# Designing a nanobody against a bacterial limonene-1,2-epoxide hydrolase domain-containing protein

Target sequence: MAEPVEDPETIIREFCASWPERSVDRFLDFFTEDAVYHNMPLEPVTGKNGIREVLNLFLPAQEIEAEVVHLAARGNLVFTERIDRFRFGDKRVALPCAGVFEIRDGKIAAWRDYFDLATWQRQTA

Starting nanobody (both chains are numbered sequentially, without an antibody numbering scheme): EVQLVESGGGLVQAGGSLRLSCVASGITDDFFILAWYRQPPGNERDWVATIINDVTNYADSVKGRFTVSRDNAKNTLYLQMNSLEPEDTATYYCWDVLRSIWGQGTLVTVSS

Structure prediction before any mutation:
Amino acid sequence: MAEPVEDPETIIREFCASWPERSVDRFLDFFTEDAVYHNMPLEPVTGKNGIREVLNLFLPAQEIEAEVVHLAARGNLVFTERIDRFRFGDKRVALPCAGVFEIRDGKIAAWRDYFDLATWQRQTA
Amino acid sequence: EVQLVESGGGLVQAGGSLRLSCVASGITDDFFILAWYRQPPGNERDWVATIINDVTNYADSVKGRFTVSRDNAKNTLYLQMNSLEPEDTATYYCWDVLRSIWGQGTLVTVSS
């Protein structure tokens, strides 16, 4: 069934569920060509090429999971509360994160993640 | 203003080693999210290695041959490249993810 591409909640649940595949190309398929990806403690990037560069920094972790704790959709906006989990060799990261997604034409046009950078720093030290 | 300057590139024979340096100037904080990328002649930039705080990751094509490290006292990122192969020929760039700043690059040529 391919009908739910316009249901923003389903799109974001599928996006989060795809994280364990650790596939940059699969991730990029969820985005519009002009999408803006912004991890709020960092600079935003625009377009699939810029997004690929940022994803290449994080997706090579040995294990990646987005645990969706809560999700609410309103129109083309999807709000998530997540715990983003990573394994880098012997280090495990569990990063609480709030994310906002704007959906356009069945794709992510904007993705803003709000999280505490110091928590990441402590867990990766 | 922050600037990144790469150095250490050159001509090397296959099987050889090089160490690249990326010196950051104007940095006033202790935390870096830094990466090495490379651009082979006529191709797009490819990711090579990342250091996020103390966590390192590598592209499969360089794993076991390249090592990234950082000297915070010198604001310097290093890339130790061993067992070089002709396909490693590229301009190598460092990238500061936090500030979205690229260096100007240093050319590595590996001859067979």

All structures and binding effects here are computed estimates, and confirming them would take experiments.

## F31I + I52P

F31I + I52P is predicted to diminish binding sharply. In the starting nanobody, Phe31 of CDR1 rests against target Gln121, and Ile52 of CDR2 against target Trp120. The edited design has no reliable docked structure. Losing the aromatic ring could matter, as could proline's constraint on the CDR2 backbone. The starting design remains the incumbent.

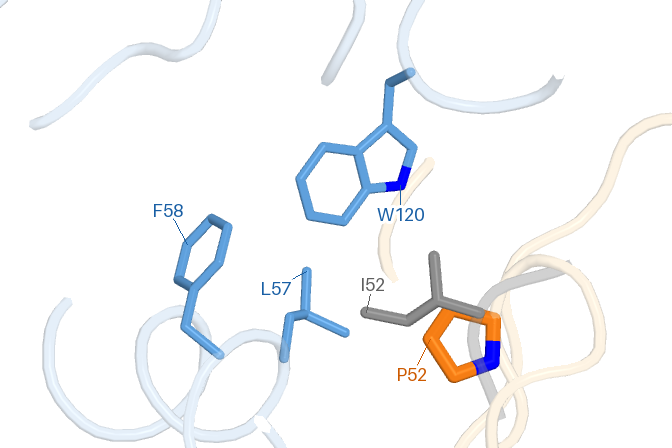
I52P near target Leu57, Phe58 and Trp120, with the old side chain in gray, the new one in orange and target residues in blue. Throughout, dashed lines are the polar contacts of just the one model drawn; the discussion ignores those that don't recur across predictions.

## I52M + S100N

With I52M + S100N, the nanobody is predicted to bind better. Met52 keeps the contact with target Trp120 and adds target Leu57 and Phe88, suggesting that a long, flexible side chain suits this hydrophobic patch. In CDR3, Asn100 touches target Glu43 as serine did.

Elsewhere, binder Ile33 meets target Leu57, binder Asn53 reaches target Ala125, and framework Tyr37 gains a hydrogen bond to target Asn56. Both edits enter the new incumbent.

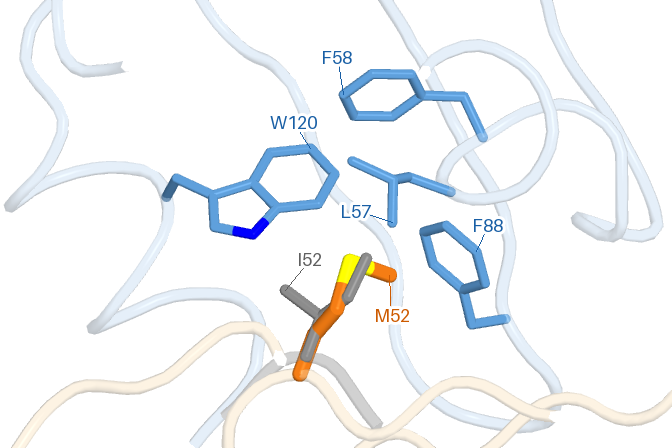
I52M among target Leu57, Phe58, Phe88 and Trp120.

## V55I + L98V

V55I + L98V is predicted to be tolerated, with no clear gain. Ile55 in CDR2 touches the same target residues as valine: Phe88, Lys91 and Thr124. Val98 in CDR3 preserves leucine's contact with target Leu42 and its backbone hydrogen bond to target Glu43. A salt bridge appears between binder Asp54 and target Lys91 without an evident net benefit, and the incumbent stays.

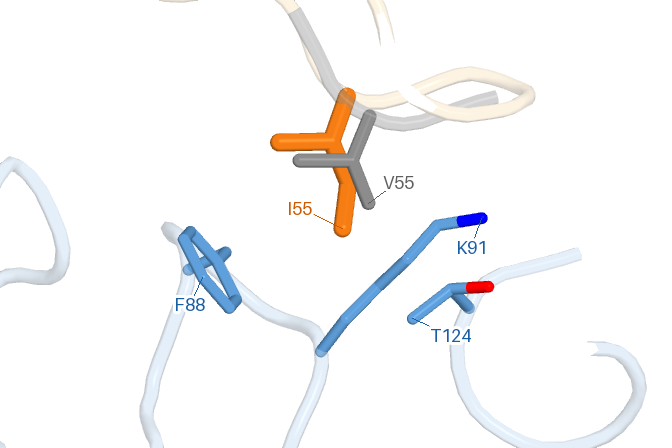
V55I beside target Phe88, Lys91 and Thr124.

## F32Y + V55I

Predicted binding is essentially unchanged by F32Y + V55I. Neither phenylalanine nor tyrosine at CDR1 position 32 engages the target consistently, so the added hydroxyl has no obvious partner there. Ile55 again keeps valine's neighbors, while binder Asp54 loses touch with target Ala125. Neither edit is kept.

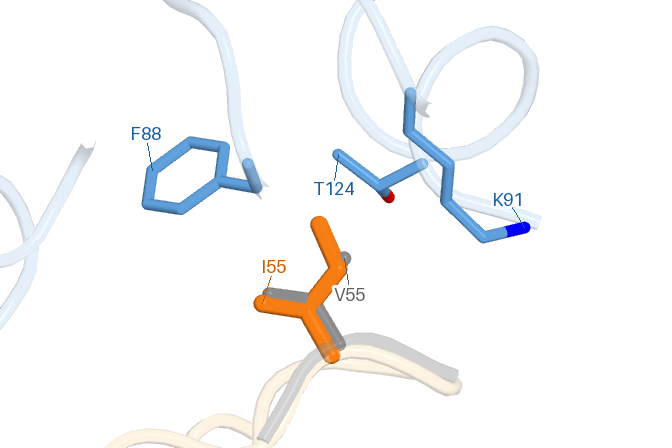
V55I with target Phe88, Lys91 and Thr124.

## N53H + V97I

N53H + V97I underperforms badly in silico. The incumbent's Asn53, in CDR2, hydrogen-bonds to the backbone of target Gln121 and lies against target Thr124 and Ala125. Its Val97, in CDR3, touches target Leu57. Both replacements are bulkier and might crowd these helical surfaces, but no dependable complex emerges to check that idea. The incumbent holds.

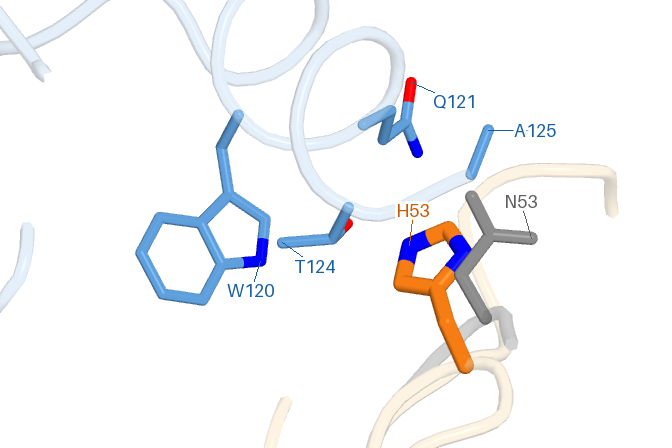
N53H near target Trp120, Gln121, Thr124 and Ala125.

## N53D + N57T

N53D + N57T is predicted to bind about as well as the incumbent. Binder Asp53 retains only target Ala125, losing the Gln121 hydrogen bond, as expected of a carboxylate that cannot donate to a backbone carbonyl. In CDR2, Thr57 keeps asparagine's contacts with target Pro60 and Phe88, while binder Met52 loses target Leu57. Why these losses cost so little is unclear. The edits are not adopted.

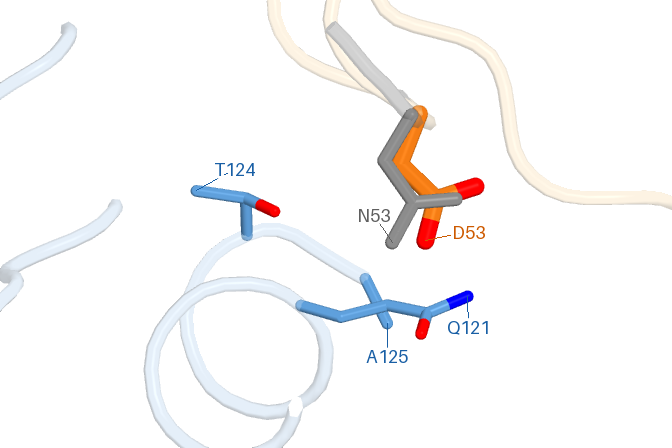
N53D beside target Gln121, Thr124 and Ala125.

## I33G + N53W

The pair I33G + N53W is predicted to be damaging. Glycine removes the CDR1 side chain that touched target Leu57. Binder Trp53 settles against target Leu117, Trp120 and Gln121, giving up asparagine's hydrogen bond and its contacts with Thr124 and Ala125.

Binder Met52 trades target Phe88 for Phe58, binder Trp95 gains target Leu57, and binder Asp54 loses target Ala125. The new hydrophobic contacts apparently fail to repay the losses, so the incumbent stands.

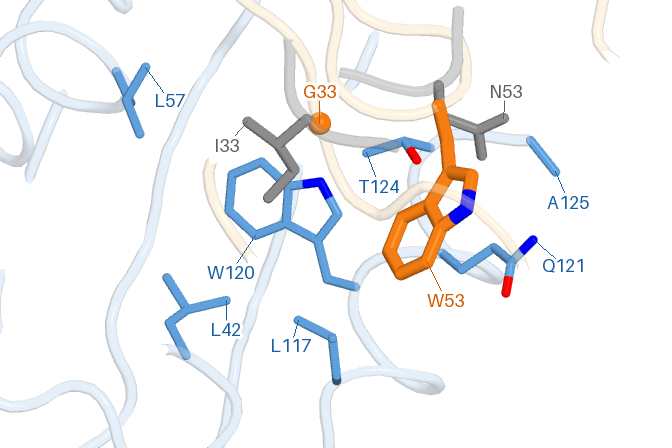
N53W and I33G with target Leu42, Leu57, Leu117, Trp120, Gln121, Thr124 and Ala125.

## N57V + L98F

A nanobody carrying N57V + L98F is predicted to bind worse. Binder Val57 still meets target Pro60 and Phe88. Binder Phe98 keeps target Leu42 and reaches Leu117, but the backbone hydrogen bond to target Glu43 disappears. The ring may push CDR3 out of position for that bond, although the valine could also contribute to the decline. Both edits are dropped.

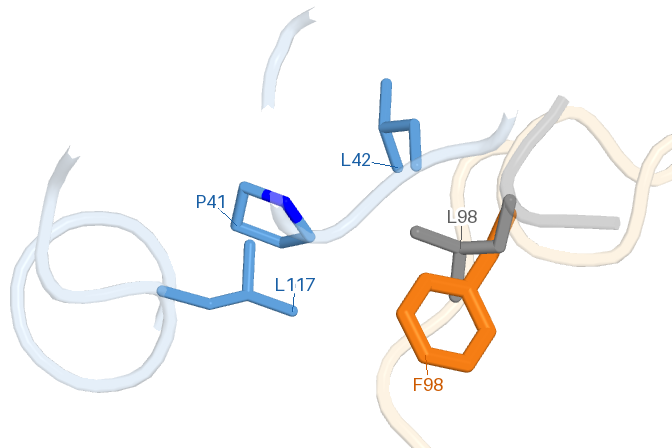
L98F near target Pro41, Leu42 and Leu117.

## W95R + L98G

W95R + L98G is predicted to be severely damaging. In the incumbent's CDR3, Trp95 lies against target Glu53 and Val54, while Leu98 covers target Leu42 and pairs with the Glu43 backbone. No trustworthy binding arrangement is found after the edits. Arginine might seem a good partner for the target's glutamate, but this design strips away hydrophobic surface and probably loosens the loop. The incumbent is retained.

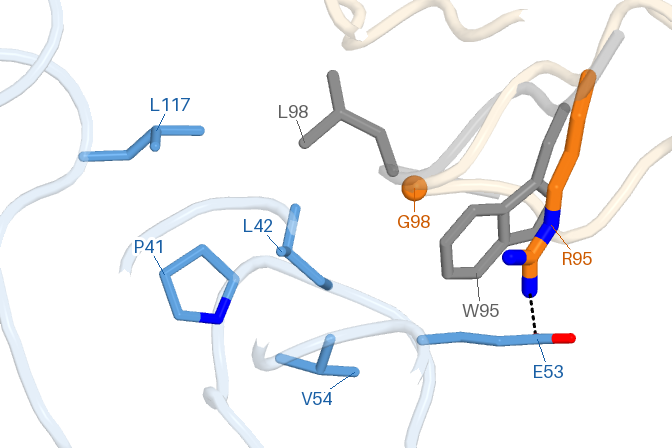
L98G and W95R with target Pro41, Leu42, Glu53, Val54 and Leu117.

## N57G + L98M

In silico, N57G + L98M underperforms the incumbent. Binder Gly57 only grazes target Pro60 and loses Phe88. Binder Met98 stays on target Leu42 but, like phenylalanine, lacks the backbone bond to Glu43, hinting that hydrophobicity alone is insufficient here.

Binder Trp95 gains target Leu57, but binder Ile33 loses it, and the bond from binder Tyr37 to target Asn56 also goes. Neither edit carries forward.

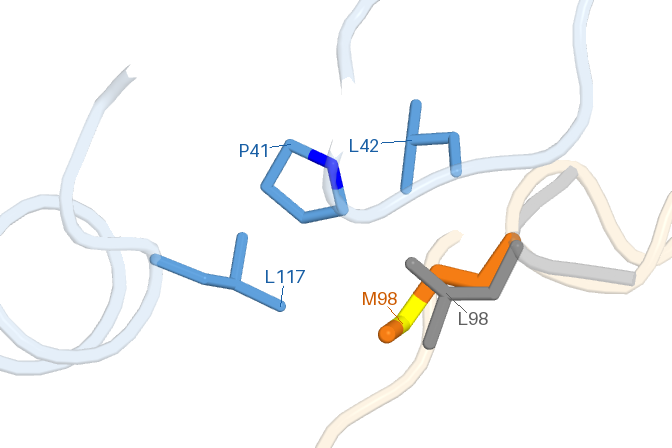
L98M near target Pro41, Leu42 and Leu117.

## V55I + V97A

V55I + V97A is predicted to boost binding substantially. Binder Ile55 keeps target Phe88, Lys91 and Thr124. Binder Ala97 still touches target Leu57, which binder Trp95 now reaches too. Meanwhile, binder Asn57 loses target Phe88 and binder Asn100 loses target Glu43.

The earlier designs containing V55I were neutral, which points toward alanine, perhaps because it lets CDR3 sit closer to the target helix. V97A is not tested alone, however, so the edits may cooperate. This design becomes the incumbent.

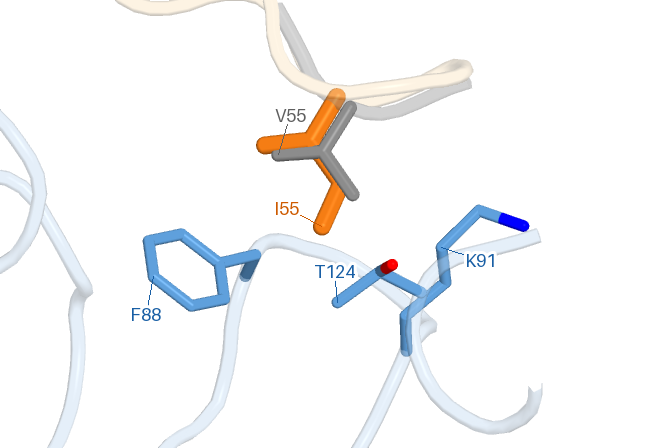
V55I against target Phe88, Lys91 and Thr124.

## F31Y + A97S

F31Y + A97S is predicted to diminish binding. The incumbent's Phe31 nestles against target Leu117, Trp120 and Gln121, whereas Tyr31 makes no lasting contact. Binder Ser97 still touches target Leu57. Each edit adds a hydroxyl at a largely nonpolar site, where shedding water may be costly. The incumbent keeps Phe31 and Ala97.

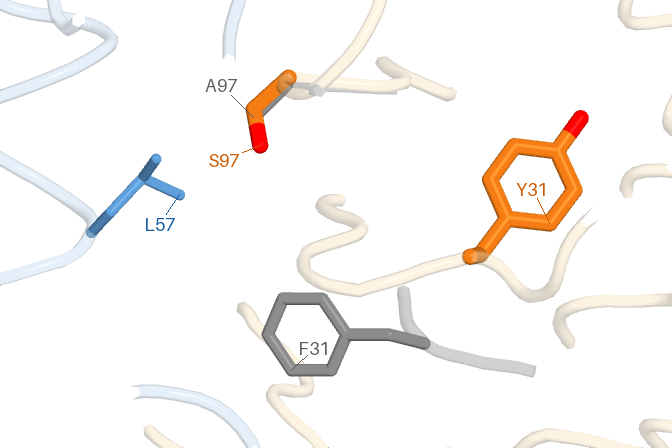
F31Y and A97S with target Leu57, showing the old binder superimposed on the new pose.

## D54G + L98V

D54G + L98V outperforms the incumbent in silico. Asp54 in CDR2 only brushed target Lys91, Thr124 and Ala125, while Gly54 forms a backbone-to-backbone hydrogen bond with Thr124. Glycine's conformational freedom may allow that approach.

Binder Val98 preserves both the target Leu42 contact and the Glu43 backbone bond. Binder Phe31 also gains Leu42, and binder Asn53 loses target Ala125. The edits' separate shares are unknown, and both join the new incumbent.

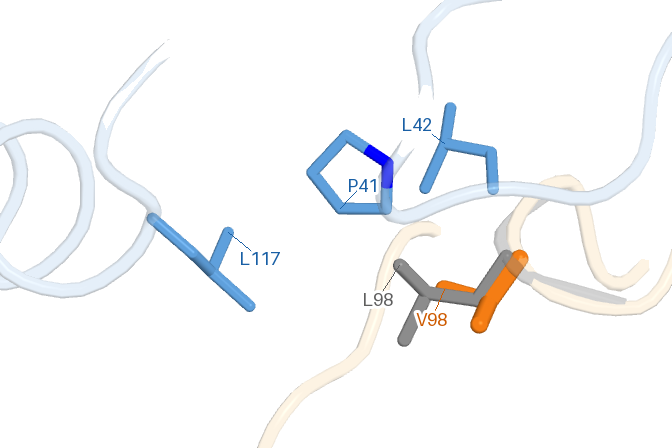
L98V beside target Pro41, Leu42 and Leu117.

## N57W + R99V

Predicted binding falls steeply with N57W + R99V. Binder Asn57 touched only target Pro60, while tryptophan adds target Leu57, Phe88 and a hydrogen bond to the Asn56 backbone. CDR3 position 99 barely reaches target Glu43 as either arginine or valine.

Binder Met52 loses target Phe88, binder Asn53 no longer nestles against target Thr124, and binder Phe31 swaps target Leu42 for Trp120. Binder Tyr37 gains a bond to the target's Glu53 backbone. The large ring may displace its neighbors, though removing arginine's charge could matter too. The incumbent stays.

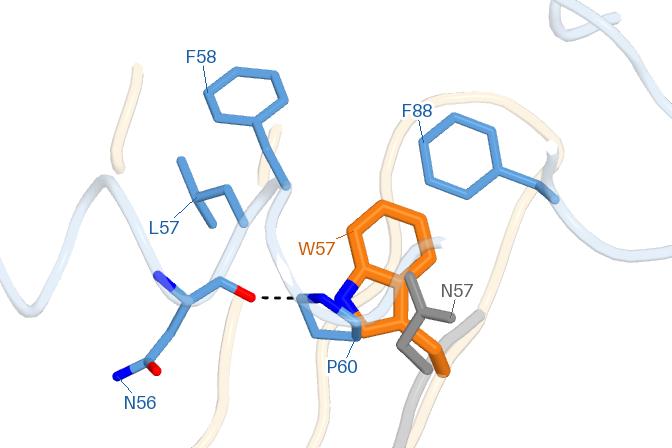
N57W among target Asn56, Leu57, Phe58, Pro60 and Phe88.

## N53Q + N57F

N53Q + N57F is predicted to bind worse. Binder Gln53 still touches target Thr124, but the longer amide loses asparagine's hydrogen bonds to that residue and the Gln121 backbone. Binder Phe57 spreads across target Leu57, Pro60 and Phe88, while binder Met52 loses Leu57. Binder Phe31 again shifts from target Leu42 to Trp120.

As with tryptophan, a ring at binder position 57 may compete with Met52 for the same surface. Neither edit is kept.

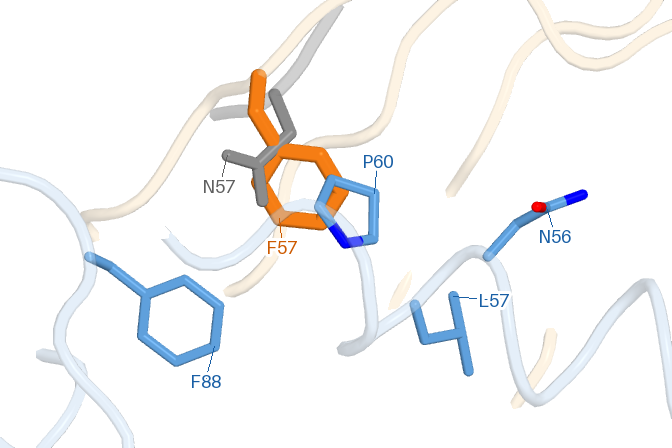
N57F among target Asn56, Leu57, Pro60 and Phe88.

## G54S + I55Y

G54S + I55Y is predicted to diminish binding greatly. Binder Ser54 bonds to the backbone of target Thr124, but glycine's backbone-to-backbone pairing is gone. Binder Tyr55 keeps only target Phe88, losing Lys91 and Thr124, so this CDR2 turn seems to fit best with compact residues. Binder Phe31 loses target Leu42, and binder Tyr37 gains the bond to the target's Glu53 backbone. The incumbent is unchanged.

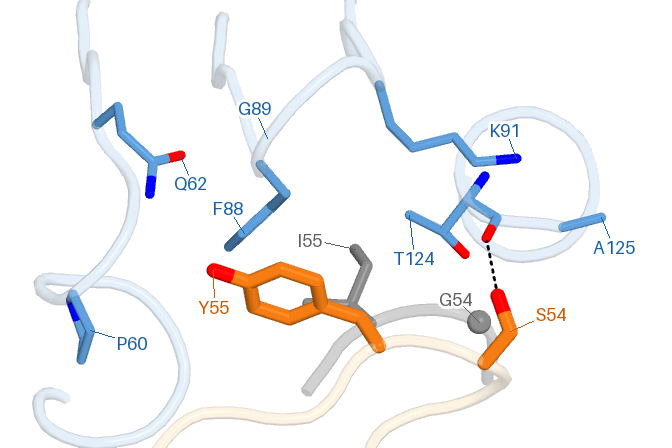
I55Y and G54S with target Pro60, Phe88, Lys91, Thr124 and Ala125.

## I33L + N100S

With I33L + N100S, the nanobody is predicted to bind far worse. Binder Leu33 touches target Leu42 and Leu57, just as isoleucine did. Binder Ser100 contacts target Glu43 but lacks the incumbent's hydrogen bond from Asn100 to the target's Pro44 backbone. Once more, binder Phe31 loses target Leu42 and binder Tyr37 bonds to the target's Glu53 backbone.

Altered branching and the lost Pro44 bond may both matter, but the contacts do not fully explain so large a drop. The edits are discarded.

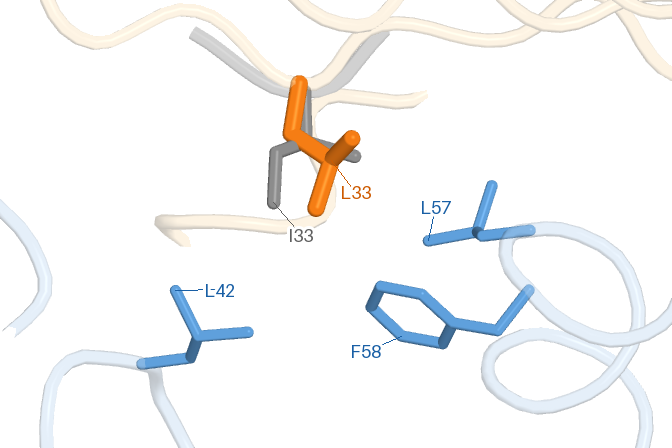
I33L beside target Leu42, Leu57 and Phe58.

## The final nanobody: I52M + D54G + V55I + V97A + L98V + S100N

The best design overall is the incumbent established by D54G + L98V. It is predicted to bind far better than the starting nanobody, with a confidently modelled interface.

Final sequence: EVQLVESGGGLVQAGGSLRLSCVASGITDDFFILAWYRQPPGNERDWVATIMNGITNYADSVKGRFTVSRDNAKNTLYLQMNSLEPEDTATYYCWDAVRNIWGQGTLVTVSS

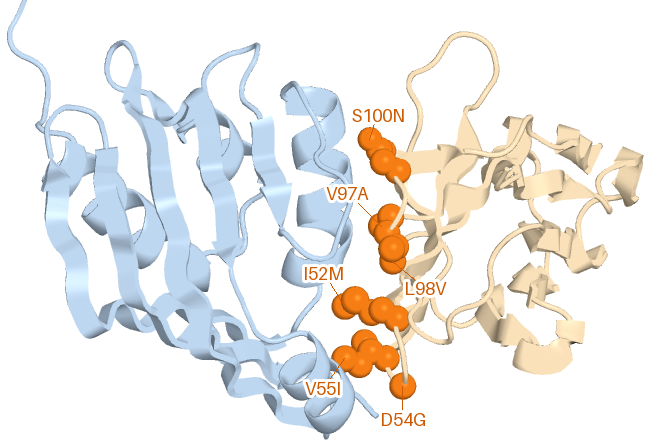
The whole final complex, with the target in pale blue, the binder in pale orange and side chains that differ from the start as orange spheres.

## What this target wants from a binder

The predictions favor well-fitted hydrophobic side chains over target Leu42, Leu57, Phe88, Leu117 and Trp120. The binder supplies aromatic Phe31, flexible Met52, and branched Ile33, Ile55 and Val98, with a small alanine at position 97. Binder Trp95 covers target Glu53, Val54 and Leu57. From the framework, Tyr37 and Trp102 meet target Glu53, Tyr37 bonds to target Asn56, and Trp47 lies against Asn56 and Pro60.

They also favor residues that permit hydrogen bonds to the target's backbone: binder Gly54 to Thr124, Val98 to Glu43, Asn100 to Pro44, and Asn53 to Gln121, although a design with aspartate at 53 is tolerated. Binder position 57, beside target Pro60, appears to suit a modest polar residue such as asparagine or threonine.

Designs fare worse in silico with extra bulk at binder positions 53, 55, 57 or 98, hydroxyls at 31 and 97, proline at 52, arginine at 95, or glycine at 33, 57 or 98. Because every design pairs edits, these are warnings about combinations more than verdicts on single residues. Overall, the predictions favor a close fit that preserves backbone hydrogen bonds over larger side chains that merely touch more of the target.